Designing an antibody Fv against a HicA family toxin

A binder for this site must cover the face of a β-sheet, where greasy side chains lie among charged and polar ones, and pay for the water it displaces from exposed backbone. The target is a type II toxin-antitoxin system HicA family toxin from Acidobacteriota.

Target sequence: MSLTEKQKRLLRTIVAEPAMADAKFGELQRLLTALGAKSIRGESGQMAFALPDGVLLALSWPNSQDAVRGYQLASLSQALRRAGLAEK

Starting Fv: VH: QVQLVQSGAEVKKPGSSVKVSCKASGGSFSDEAISWVRQAPGQGLEWMGGIIPGFGYANYAQKFQGRVTITADESTSTAYMELSSLRSEDTAVYYCARGQLDLSDPDIIRLQAFDIWGQGTTVTVSS VL: QSALTQPASVSASPGQSITISCTGTSSNIGRYNSVSWYQQHPGKAPKLLIFDVSKRASGVSHRFSGSKSGNTASLTISGLQAEDEADYYCASSAGIFQLVFGTGTKVTVL

Predicted starting complex, target first:
């Protein structure tokens, strides 16, 4: 599945400047799905992802319209780099 | 409501392998962990490993690394545990158990507790 | 990972209270608030009593309570009854998708 131009911009921002990313959980979930991630739903607005190389991360949110917190975006940036997805 | 039903008892010879199944009904199979826990006669509970079916991600206790393989089939809601190179000390009851995952830390996925247990499968290893 | 240490057995008369200790390390009990306790009657699968250190599972009597301090967790059974005679196991998270059980405690009701 290829990324849209909006998704490419979001990916680049998350990787380069995660503190500058302004993303709702739904946008991040769609991006991660487009990158080939699998997901499971956790308790109380938590979700975990397995990136294609088996890199695991968890995100939390009250609902899909809420912005994801900065420290989680930093963790996501590191996970994307470890999975080799930073240049997509 | 949620139930785990395991395959029947097995008698095996040393050096062979055994594969035990654990079928889940009710609940969300893909989103929860299924673990395998064994108990030798007169002994305590021993966590062998587990799988997150939605990821196909399995992890194992160090003691069993290399001899155990845990898999899941989402289409049938069934988890499997295969133990190879069987020895007499592998004679035990093998339980599957479902548990919640702690996802509060973004870098670490943790097992919490096992709220649903299968009925157990007795595996006897004798010559 | 070494098993969590529990006393091998504890005995008391009906109506008394008992406490079962479960000692681990700073890498499991000391690090995570994930201690769980299980009751097992002979020939049966274990049953969850306590999760997240002190929360009772659905339908579990208030006679069962859990706590921890440092690297040691405790299960207290108050008002001991004959049906409480069983084996008891603690468990804790021990890292990424890792769990360890305690050695087990046989409770005898005198």
């Amino acid at each position: 599945m290829s990324l849209t131009e909006k998704q490419k911009r979001l990916l680049r921002t998350i990787v380069a400047e995660p503190a500058m990313a302004d993303a709702k959980f739904g946008e991040l979930q769609r991006l991660l799905t487009a990158l080939g991630a699998k997901s499971i739903r956790g308790e109380s607005g938590q979700m975990a992802f397995a990136l294609p190389d088996g890199v695991l991360l968890a995100l939390s949110w009250p609902n899909s319209q809420d912005a994801v917190r900065g420290y989680q975006l930093a963790s996501l940036s590191q996970a994307l780099r470890r999975a080799g997805l930073a240049e997509k | 409501q949620v139930q785990l039903v395991q395959s029947g008892a097995e008698v095996k010879k040393p050096g062979s392998s055994v594969k035990v199944s654990c079928k889940a009904s009710g609940g969300s199979f893909s989103d929860e962990a299924i673990s395998w826990v064994r108990q030798a006669p007169g002994q305590g509970l021993e966590w062998m490993g587990g799988i997150i079916p939605g990821f196909g991600y399995a992890n194992y206790a160090q003691k069993f690394q290399g001899r155990v393989t845990i898999t899941a089939d989402e289409s049938t809601s069934t988890a499997y545990m295969e133990l190879s190179s069987l020895r007499s000390e592998d004679t035990a009851v093998y339980y599957c158990a479902r548990g919640q995952l702690d996802l509060s830390d973004p870098d670490i996925i943790r097992l919490q507790a096992f709220d649903i247990w299968g009925q157990g499968t007795t595996v006897t290893v004798s010559s | 990972q070494s098993a969590l240490t529990q006393p091998a057995s504890v005995s008391a008369s009906p109506g008394q209270s008992i406490t079962i200790s479960c000692t681990g390390t700073s890498s499991n009990i000391g690090r995570y608030n994930s201690v769980s306790w299980y009751q097992q009657h002979p020939g049966k699968a274990p049953k969850l009593l306590i999760f997240d250190v002190s929360k009772r599972a659905s339908g579990v009597s208030h006679r069962f309570s859990g706590s921890k301090s440092g690297n040691t967790a405790s299960l207290t059974i108050s008002g001991l009854q004959a049906e409480d005679e069983a084996d008891y196991y603690c468990a804790s998270s021990a890292g990424i998708f890792q769990l360890v059980f305690g050695t087990g405690t046989k409770v005898t009701v005198l």

Numbering is sequential along each chain. Binder residues carry the prefix VH or VL, and unprefixed residues belong to the target. All structures and binding outcomes here are computed predictions, not measurements.

At the outset, VH D31 lies against I40 and R41. In CDR-H2, VH I52 meets I40, VH F55 spreads across the sheet, and VH Y57 rests on L56. In CDR-H3, VH L103 covers Q46, M47 and A48, VH P106 bonds to the A58 backbone, and VH I109 meets L56. Each step makes a substitution in the incumbent, the best design so far.

The first step, VL L99→Y, alters a CDR-L3 residue with no lasting hold on the target. In terms of predicted binding, it is neither a gain nor a loss, and the incumbent stays. The tyrosine makes no persistent contact either, so its ring and hydroxyl probably have nothing on the target to engage.

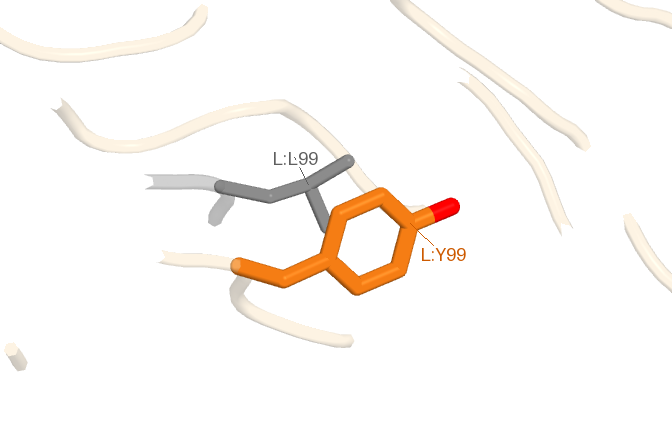
VL L99→Y, with no target residue near enough to draw; close-ups show the old side chain in gray, the new in orange and target residues in blue. Dashes in these pictures mark polar contacts in a single prediction; the text follows the consensus of the predictions, so the two can differ.

VH S104→G removes a small CDR-H3 side chain that grazes Q46. The variant behaves in the model as a compromised binder and is set aside. It has no reliable placement on the target. Serine may help shape the loop, which glycine would leave more flexible.

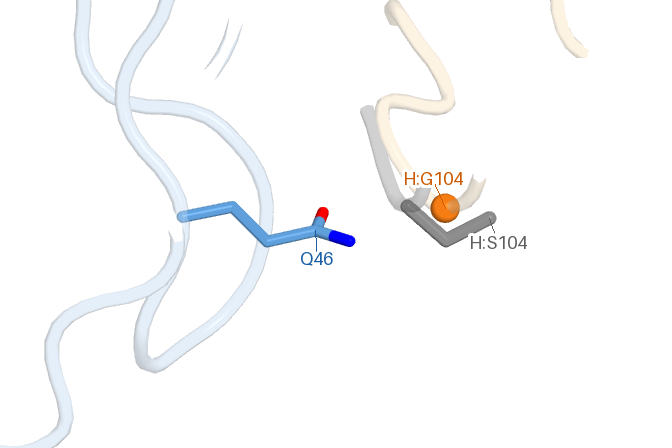
VH S104→G beside Q46.

VH L101→F puts an aromatic ring in CDR-H3 where leucine brushes I40. With this substitution, the complex is expected to be less stable than the incumbent's. No dependable binding geometry emerges. The space may suit leucine's particular shape, so that added hydrophobic bulk is no help.

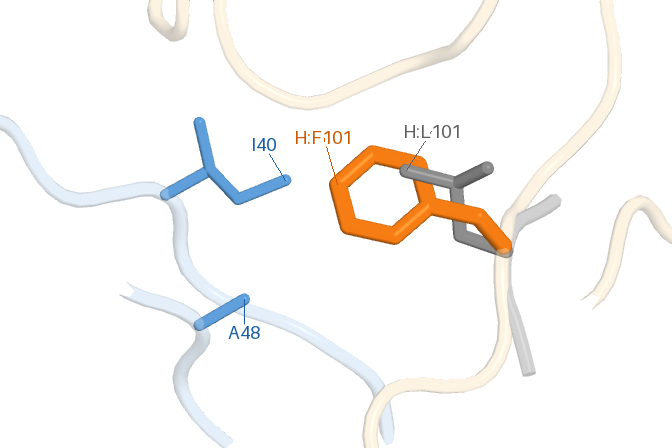
VH L101→F, laid onto the earlier design's pose, with I40 and A48.

VH P106→G replaces the proline that shares a main-chain hydrogen bond with strand residue A58. Set against the incumbent, the variant is a weaker predicted binder, and its position on the target is uncertain. Glycine has the backbone atoms for the same bond, which suggests that the proline ring matters by holding them in place.

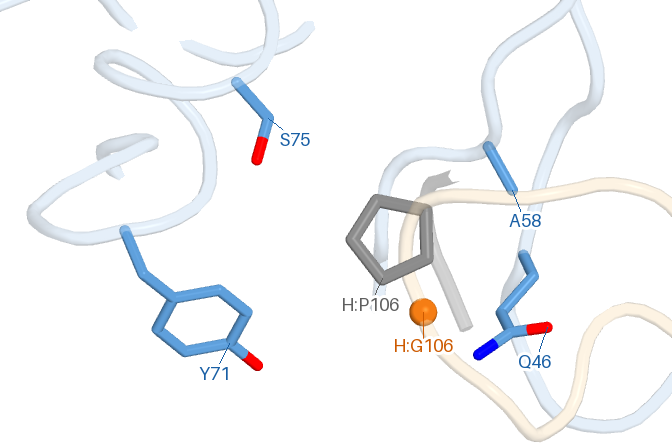
VH P106→G with Q46, A58, Y71 and S75.

VH G54→D adds an acid in CDR-H2, where glycine just reaches K38 and I40. The computed binding outcome is a loss, and the variant finds no convincing pose. Although the nearby lysine could in principle pair with aspartate, the turn may lack room for a side chain or need backbone angles that favor glycine.

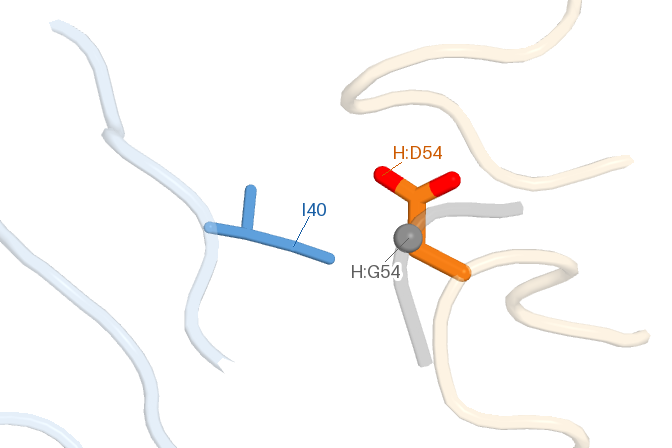
VH G54→D beside I40.

VH Q100→L exchanges a CDR-H3 amide that skims E43 for a hydrocarbon. For predicted binding this is an improvement, and the variant becomes the incumbent. The leucine has no consistent target contact, but VH D107 gains a hydrogen bond to S75 on the target's helix. The benefit is plausibly indirect, through a change in how the loop sits.

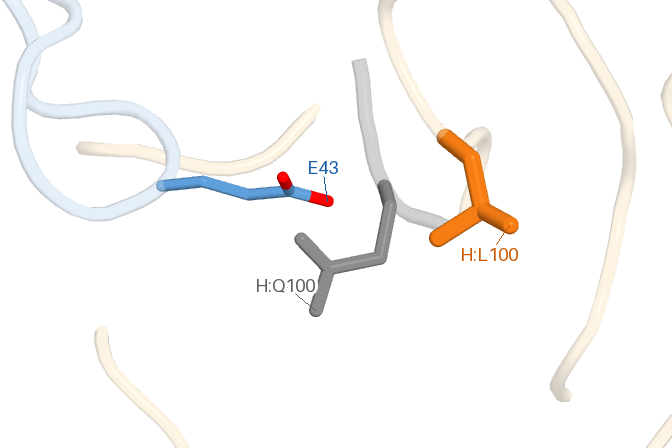
VH Q100→L near E43.

VH L101→P returns to the leucine at the edge of I40. The variant behaves as a severely compromised binder in the model, which cannot place it with confidence. Proline restricts the backbone and removes its amide hydrogen. Together with the phenylalanine result, this suggests that the loop depends on leucine's fit more than its slight target contact implies.

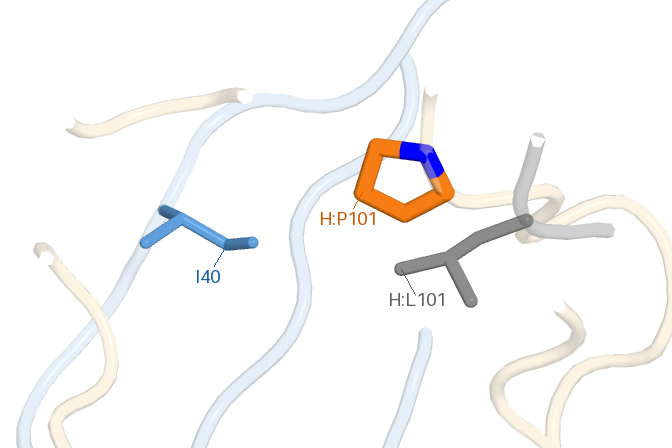
VH L101→P beside I40.

VH S104→A takes only the hydroxyl from the serine bordering Q46. If the binder acquires it, the complex is predicted to be less stable. Alanine still grazes Q46, but VH P106 loses the contact it has with S75 in the incumbent. Since both glycine and alanine fall short, the hydroxyl may help orient this stretch of CDR-H3.

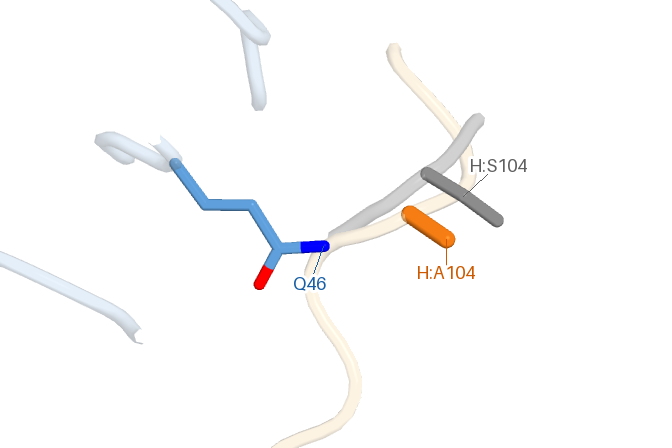
VH S104→A beside Q46.

VH Q112→D introduces a charge at a CDR-H3 position that has no regular contact with the target. The variant is a weaker modelled binder than the incumbent. Aspartate also stays clear of the target, so the contacts do not explain the decline.

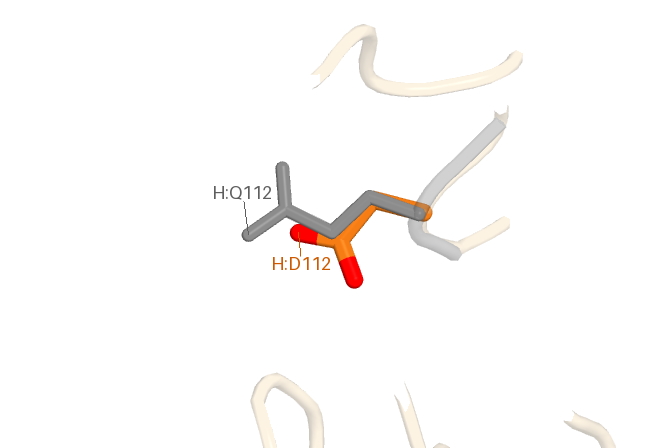
VH Q112→D, with no target residue near enough to draw.

VH D31→N neutralizes the CDR-H1 aspartate that lies against I40 and R41 and hydrogen-bonds to the R41 backbone. Relative to the incumbent, the predicted outcome is a large loss, with no trustworthy pose remaining. Asparagine is nearly the same size, so the carboxylate probably matters, as a strong hydrogen-bond acceptor and a negative charge near arginine.

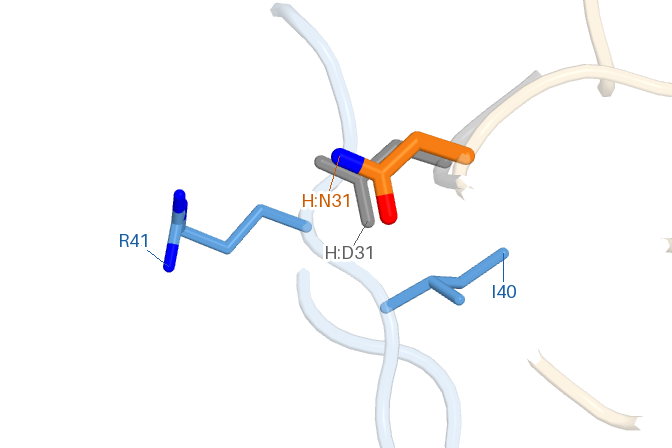
VH D31→N with I40 and R41.

VL I96→T places a smaller, more polar residue in CDR-L3, where isoleucine lightly meets L56. In terms of computed binding it improves on the incumbent, and it is carried forward with VH Q100→L. Threonine keeps the same marginal contact. A hydroxyl might suit a partly exposed rim, but the contacts reveal no cause.

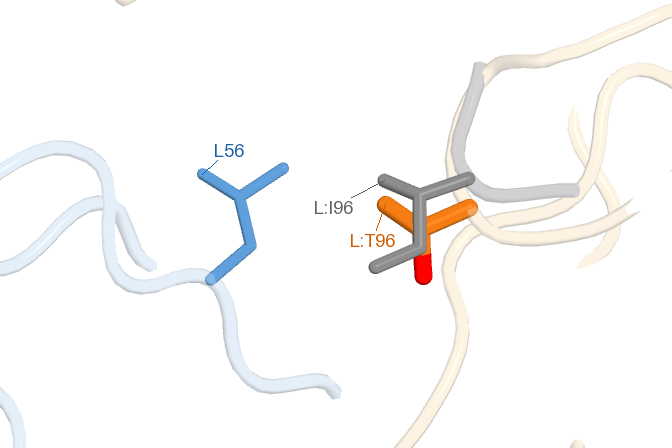
VL I96→T beside L56.

VH F55→L trims the CDR-H2 residue that covers K38, S39, I40, A48, F49, A50 and L56. The variant behaves as an improved binder in the model and becomes the incumbent. Leucine gives up L56 but retains the rest. A smaller, flexible hydrocarbon may settle more comfortably over A48 and A50 than a rigid ring, while VH Y57 and VH I109 still cover L56.

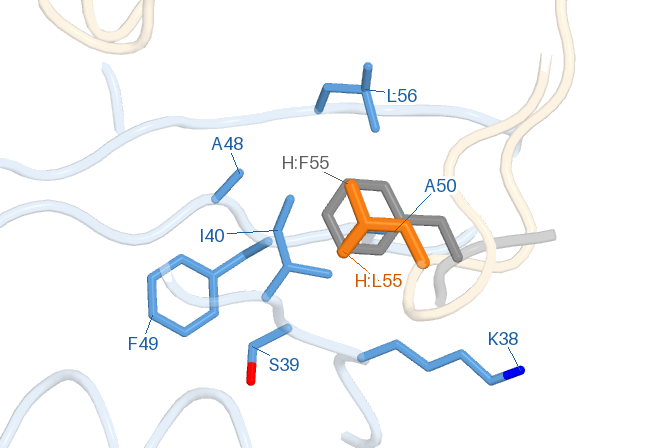
VH F55→L with K38, S39, I40, A48, F49, A50 and L56.

VH D31→G removes the side chain that engages I40 and R41. The resulting complex is expected to be less stable than the incumbent's. Glycine only brushes I40, and the R41 hydrogen bond disappears. Farther away, VH L103 loses M47 and VH P106 loses Q72, suggesting that the aspartate helps seat the whole Fv. The contacts leave unexplained why asparagine is the more damaging replacement.

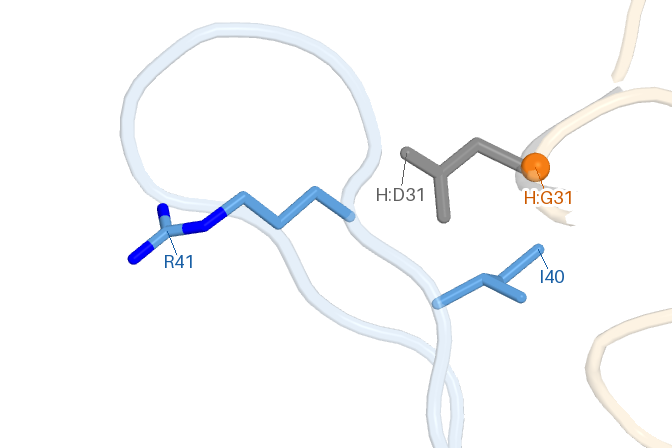
VH D31→G with I40 and R41.

VH L55→Q puts an amide in place of the leucine spanning K38 to I40 and A48 to A50. Against the incumbent, this variant is a much weaker predicted binder and has no well-defined pose. Phenylalanine and leucine are both accommodated here, so the likely problem is burying a polar group against a largely nonpolar patch.

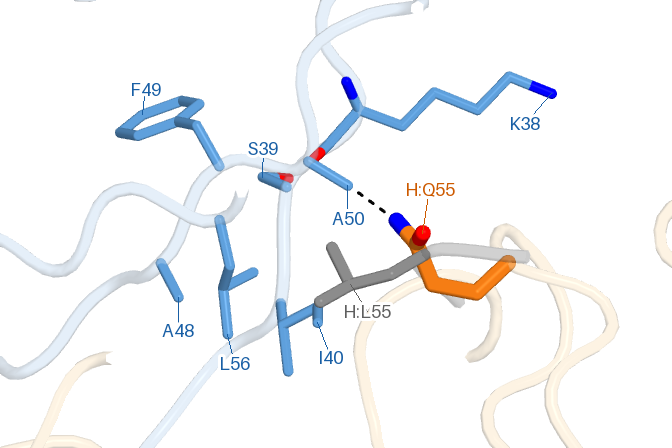
VH L55→Q with K38, S39, I40, A48, F49, A50 and L56.

VH G54→L adds hydrophobic bulk where glycine now skirts K38, S39 and I40. The modelled binding outcome is a large loss, and no credible placement is found. With both an acid and a hydrocarbon disfavored, the constraint is probably space or backbone geometry.

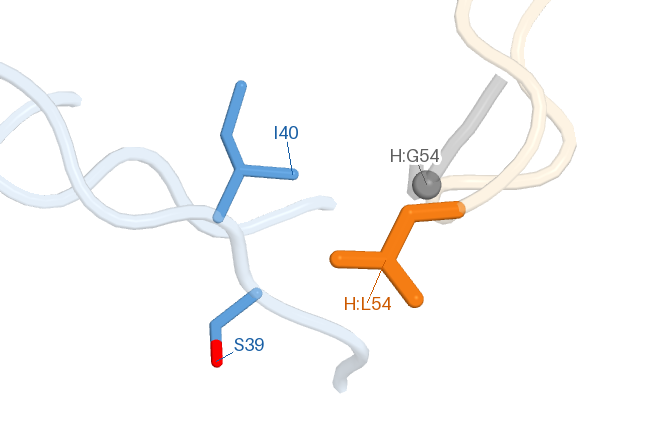
VH G54→L with S39 and I40.

The best design overall carries VH F55→L + VH Q100→L + VL I96→T, and its predicted binding is far better than that of the starting Fv. Its interface is modelled with confidence, with VH P106 resting against Y71, Q72 and S75.

Final Fv: VH: QVQLVQSGAEVKKPGSSVKVSCKASGGSFSDEAISWVRQAPGQGLEWMGGIIPGLGYANYAQKFQGRVTITADESTSTAYMELSSLRSEDTAVYYCARGLLDLSDPDIIRLQAFDIWGQGTTVTVSS VL: QSALTQPASVSASPGQSITISCTGTSSNIGRYNSVSWYQQHPGKAPKLLIFDVSKRASGVSHRFSGSKSGNTASLTISGLQAEDEADYYCASSAGTFQLVFGTGTKVTVL

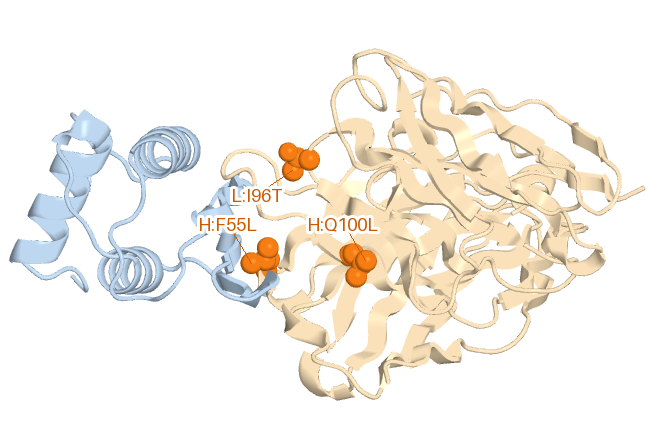
The whole final complex, with the target in pale blue, the binder in pale orange and the side chains that differ from the start as orange spheres.

For this target, the predictions favor a nonpolar cover over the sheet, with hydrogen bonds at its margins. VH 55 needs a hydrophobe over I40, A48 and A50, preferably leucine, and VH 31 needs aspartate beside R41. Proline suits VH 106, where the loop meets the A58 backbone and the helix. VH I52, VH Y57, VH L103 and VH I109 supply further packing, and VH D107 bonds to S75, although these positions remain untested.

Around that core, the predictions favor glycine at VH 54, leucine at VH 100 and VH 101, serine at VH 104 and threonine at VL 96. They argue against an amide at VH 55, losing the acid at VH 31, adding a side chain at VH 54, placing aspartate at VH 112, and swapping out the residues that appear to shape CDR-H3, even those that scarcely reach the target.